# A nanobody against histidine phosphotransferase

Target, histidine phosphotransferase from Hypericibacter: MLAQSIQSQPRASDPMTTQPVSVNEFTVADFLASRLCHDLVGPISAVANGLELLSESPQMEEEAVSLARRSAARATALVQYFRLAFGNAGNQIVRPQEAQAAAQGLFQDGRVKLDWSTTPETLALPAGAGKLLLNMILLAADALPRGGRIQAQTVGEGSAIRFSVRAIGTDAKLSDDEATALAAVTPPGDLTPRTVQAYLAGRLAVRFGANLKPQASAPGEVLFEARIAAA

Starting nanobody (numbered sequentially, like the target): QVQLVESGGGLVQAGGSLRLSCVVSGSVGIMLYAGWYRQAPGKQRELVAAIFYDDIIIYVDSVKGRFTISKDNAKKTVYLQMNSLKPEDTADYFCNLHYYYGYTESVWGQGTQVTVSS

All structures and binding outcomes here were computed, not measured.

## The tyrosines of CDR2 and CDR3

Round 1 mutated the binder's Y to I at position 53 and Y to N at position 100. There was reason to expect much weaker binding. In the parent, the best design so far, Y53 of CDR2 lay against the target's G42, P43 and A46, while Y100 of CDR3 rested on the target's H38 and V41. The variant could not be placed reliably, perhaps because both broad rings were gone.

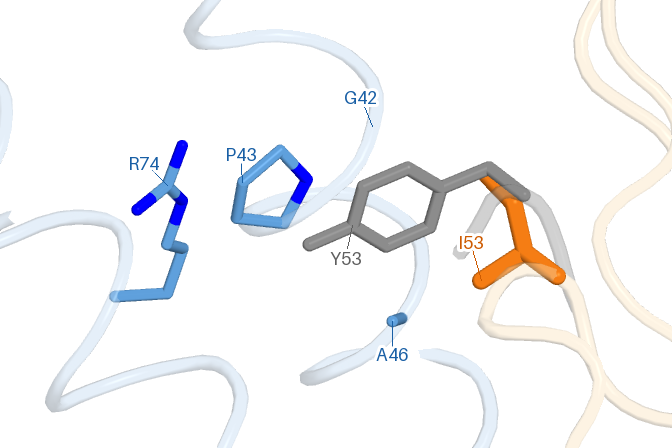
Y to I at position 53 near target G42, P43 and A46, with the old side chain gray, the new one orange and target residues blue. The close-ups each come from a single predicted structure, whose polar contacts are dashed; a bond that most other predictions lack is treated as absent in the text.

Round 2 changed I to P at position 56, Y to F at position 59 and Y to N at position 100. The predicted interaction was greatly weakened, and no dependable complex emerged. In CDR2, I56 and Y59 had only grazed the target's R70 and M60, respectively. Losing Y100 was therefore the likelier cause, though proline might also have distorted CDR2.

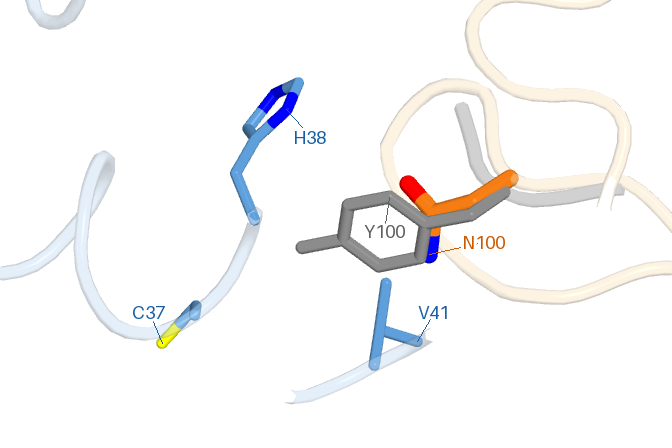
Y to N at position 100, overlaid on the parent's pose, near target C37, H38 and V41.

Round 3 introduced Y to P at position 53, I to V at position 56 and Y to S at position 100. Engagement with the target likely faded sharply, and the binding mode was uncertain. Neither proline nor serine offers tyrosine's flat face, so the variant probably left both of the target's patches poorly covered.

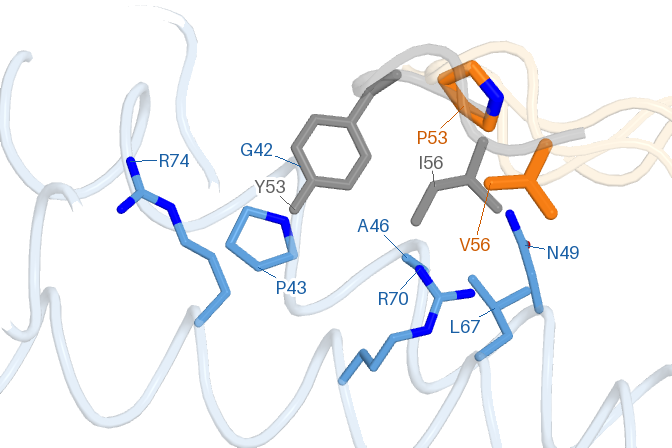
Y to P at position 53 and I to V at position 56, with target G42, P43, A46 and R70.

## CDR1 and its neighboring loops

Round 4 combined L to V at position 32 with I to Q at position 56. The pair was predicted to be unfavorable, and the model settled on no clear pose. L32 of CDR1 had nestled against the target's V41 and S45. The shorter valine may not have reached them, although the glutamine could have contributed too.

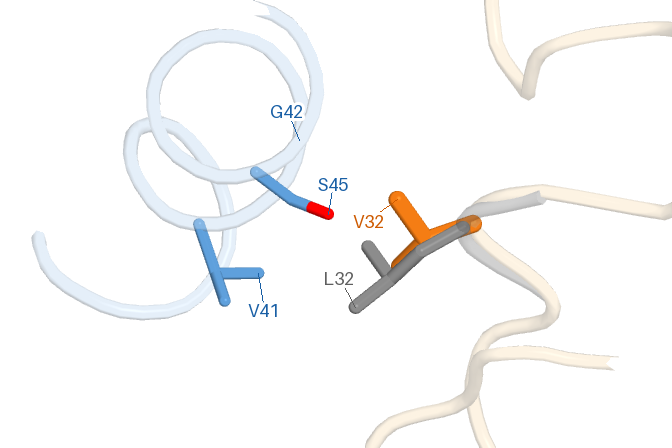
L to V at position 32, overlaid on the parent's pose, near target V41, G42 and S45.

Round 5 changed I to M at position 30 and H to R at position 98. Compared with the parent, this binder showed a gain in predicted affinity. M30 leaned on the target's H38, as isoleucine had. In CDR3, H98 had merely brushed the target's N49, whereas R98 packed against it, hydrogen-bonded to it and formed a salt bridge with the target's E56. The binder's framework Y37 also gained packing and a hydrogen bond with that glutamate.

Arginine's length and positive charge suit such a polar, acidic patch, and the new contacts suggested that it drove the gain, though it was not tested alone. Both mutations were carried forward.

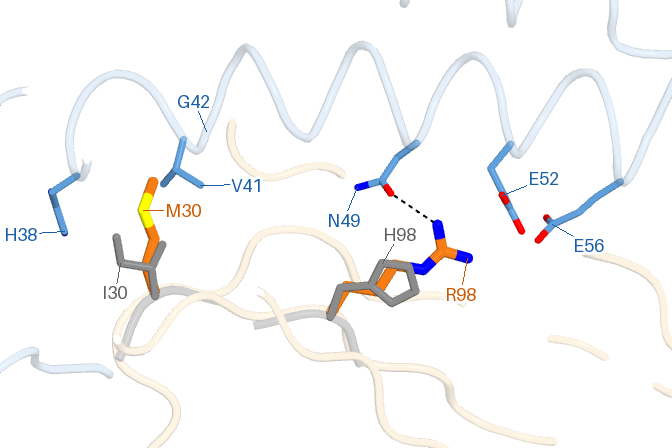
H to R at position 98 and I to M at position 30, with target H38, N49, E52 and E56.

## Along CDR3

Round 6 mutated Y to L at position 101 and Y to L at position 103. The computed verdict was a roughly equivalent binder, so the parent was retained. Neither position touched the target consistently, before or after, which probably explained the tolerance. Elsewhere, the parent's salt bridge from D54 to the target's R70 disappeared, as did packing of V60 on the target's M60, without evident cost.

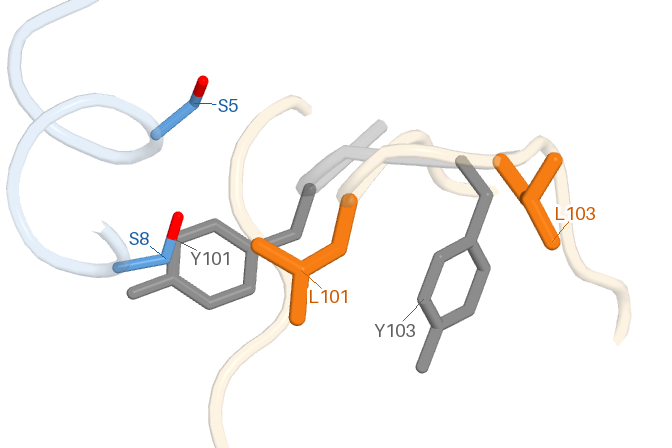
Y to L at positions 101 and 103, with target S5 and S8.

Round 7 paired L to M at position 32 with Y to R at position 100. These mutations were expected to weaken binding. M32 preserved leucine's contacts with the target's V41 and S45, but R100 found no steady partner where tyrosine had covered the target's H38 and V41. A flexible, charged side chain seemed a poor match for that partly nonpolar spot. The binder's I56 picked up the target's L67, while D54 lost its salt bridge.

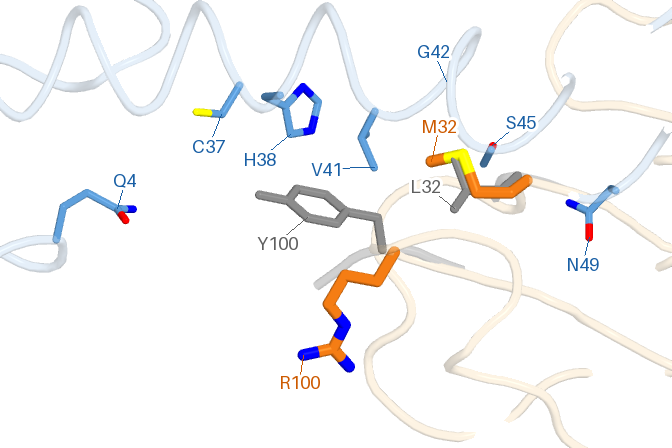
L to M at position 32 and Y to R at position 100, with target H38, V41 and S45.

## CDR1 and CDR2 against the helices

Round 8 introduced L to N at position 32, Y to D at position 53 and I to W at position 56. The modeled interaction was severely weakened, with no trustworthy pose. L32 and Y53 had covered the target's largely nonpolar stretch from V41 to A46, where burying asparagine or aspartate would cost them their contacts with water. The bulky tryptophan was another possible cause.

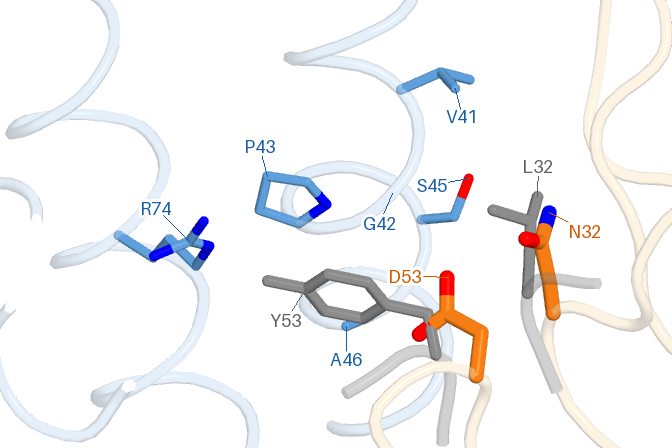
L to N at position 32 and Y to D at position 53, with target V41, G42, P43, S45 and A46.

Round 9 changed G to D at position 29, I to T at position 56 and Y to L at position 101. Engagement with the target likely intensified. G29 of CDR1 had made no lasting contact, but D29 hydrogen-bonded to the target's H38. Threonine, branched like isoleucine but bearing a hydroxyl, turned a glancing contact with the target's R70 into a hydrogen bond. L101 stayed clear of the target, and the binder's V60 lost its packing.

The new hydrogen bonds plausibly explained the gain, although their contributions could not be separated. This variant, with all three mutations, became the parent.

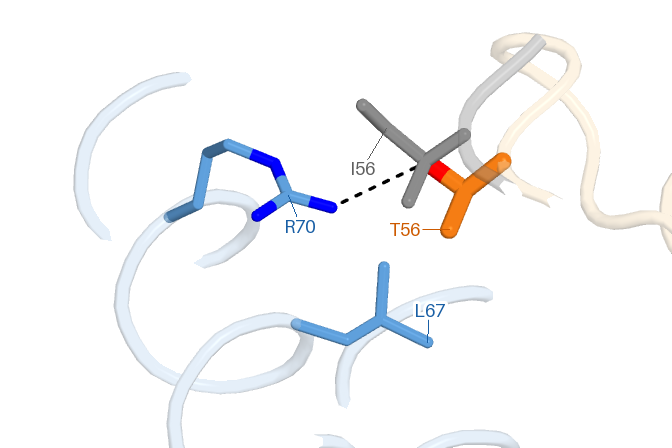
I to T at position 56, with target L67 and R70.

## The middle of the interface and its flanks

Round 10 mutated R to G at position 98 and Y to P at position 100. The predicted effect was strongly unfavorable. In the parent, R98 hydrogen-bonded to the target's N49 and formed salt bridges with its E52 and E56. Glycine scarcely reached N49, and P100 had no stable contact.

The binder shifted, losing hydrogen bonds from D29 and Y37 and the packing of M30 on the target's V41. New packing by the binder's L47, F52 and Y99 apparently did not compensate.

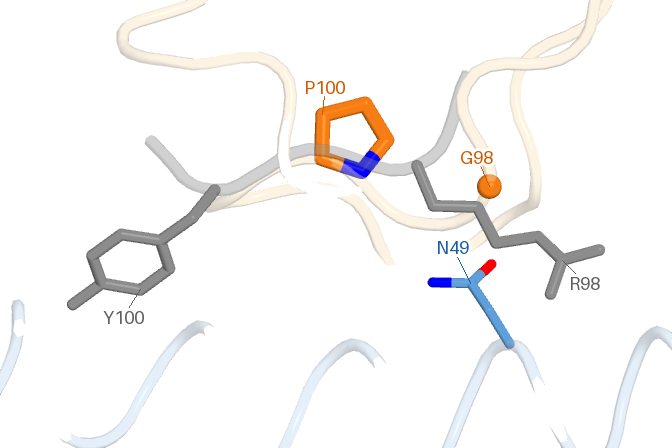
R to G at position 98 and Y to P at position 100 near target N49, with the parent overlaid on the new pose.

Round 11 made three mutations: Y to F at position 33, I to L at position 58 and E to D at position 105. Predicted affinity was essentially unchanged, and the parent stayed. F33 still lay against the target's N49, suggesting that the hydroxyl was dispensable. At position 58, leucine traded isoleucine's contact with the target's L53 for its M60 and E63. Neither acid at position 105 engaged the target steadily.

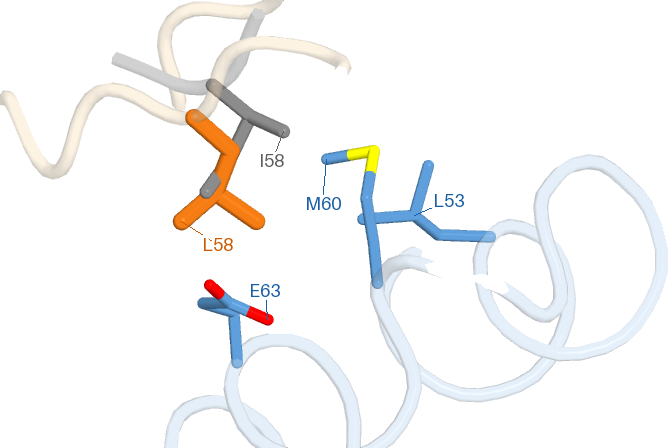
I to L at position 58, with target L53, M60 and E63.

Round 12 combined Y to N at position 33, F to L at position 52 and Y to R at position 100. The computed verdict was a badly impaired binder that could not be positioned with confidence. The binder's Y33 and F52 had both pressed on the target's N49, with F52 also reaching the target's L67. Removing these rings along with Y100 probably stripped away too much packing.

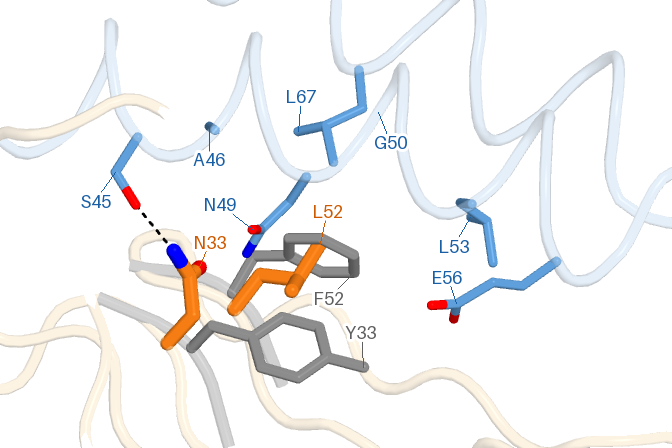
F to L at position 52 and Y to N at position 33, with target N49, L53 and L67.

Round 13 changed Y to T at position 53, R to H at position 98 and Y to W at position 100. There was reason to expect weaker binding. Of tyrosine's partners on the target, T53 kept only G42. H98 hydrogen-bonded to the target's N49 but lacked the salt bridges, and the binder's Y37 let go of the target's E56. W100 held the target's V41 but exchanged H38 for C37, while the binder's M30 lost V41. No single loss could be blamed.

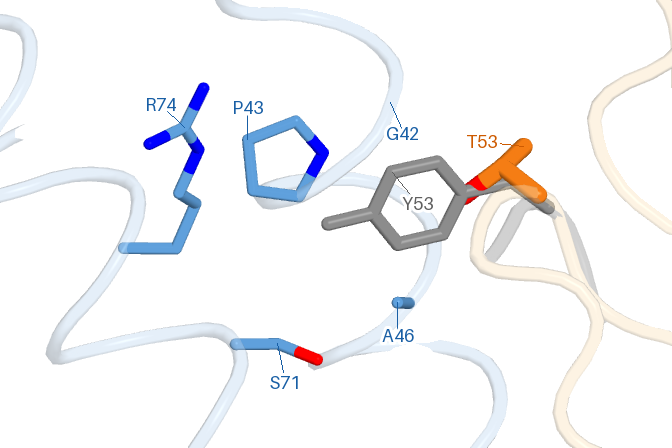
Y to T at position 53, with target G42, P43 and A46.

Round 14 introduced F to L at position 52, Y to W at position 53 and Y to F at position 100. The predicted interaction was weakened. L52 kept the target's L67 but lost N49. W53 hydrogen-bonded to the backbone of the target's G42 and still covered G42 and P43, but not A46. F100 retained only the target's V41. The binder's D29 and Y37 also lost their hydrogen bonds, though V60 regained its packing. Even conservative swaps, taken together, seemed to loosen the fit.

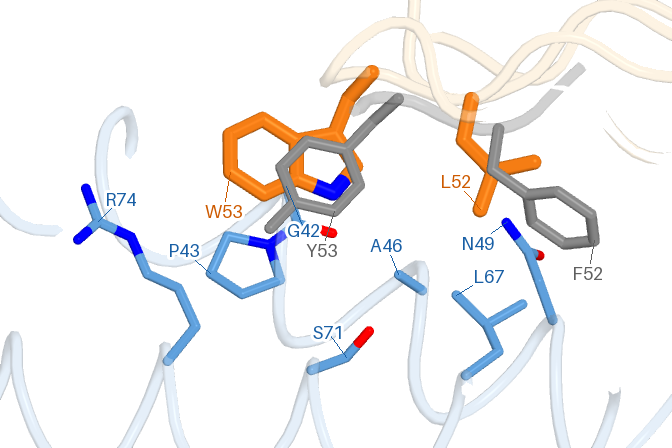
Y to W at position 53 and F to L at position 52, with target G42, P43, A46, N49 and L67.

## The whole interface

The best design came from round 9. It carried G to D at position 29, I to M at position 30, I to T at position 56, H to R at position 98 and Y to L at position 101. It was predicted to bind far better than the starting nanobody, with moderate confidence in the modeled interface.

Final sequence: QVQLVESGGGLVQAGGSLRLSCVVSGSVDMMLYAGWYRQAPGKQRELVAAIFYDDTIIYVDSVKGRFTISKDNAKKTVYLQMNSLKPEDTADYFCNLRYYLGYTESVWGQGTQVTVSS

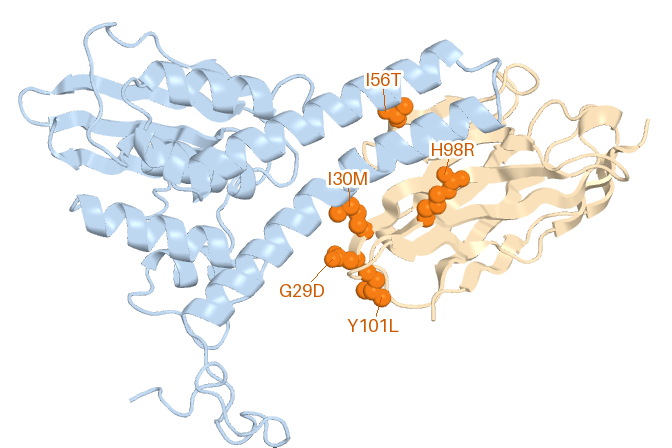
The final complex, with the target pale blue, the binder pale orange and side chains that differ from the start as orange spheres.

The predictions favored hydrophobic and aromatic cover for the target's helical face: M30 and Y100 over its H38 and V41, L32 over its V41 and S45, Y53 over its G42, P43 and A46, and rings at positions 33 and 52 against its N49. Around this core they favored matched polar groups, with R98 and Y37 at the target's acidic patch, D29 at its H38 and T56 at its R70. Binder positions 58, 101, 103 and 105 appeared tolerant of the changes tried.

The predictions argued against shortening R98 or putting small or charged residues in the packed core. Every variant that replaced L32, F52, Y53 or Y100 was predicted to bind worse, so these residues seemed best kept, although none was mutated alone.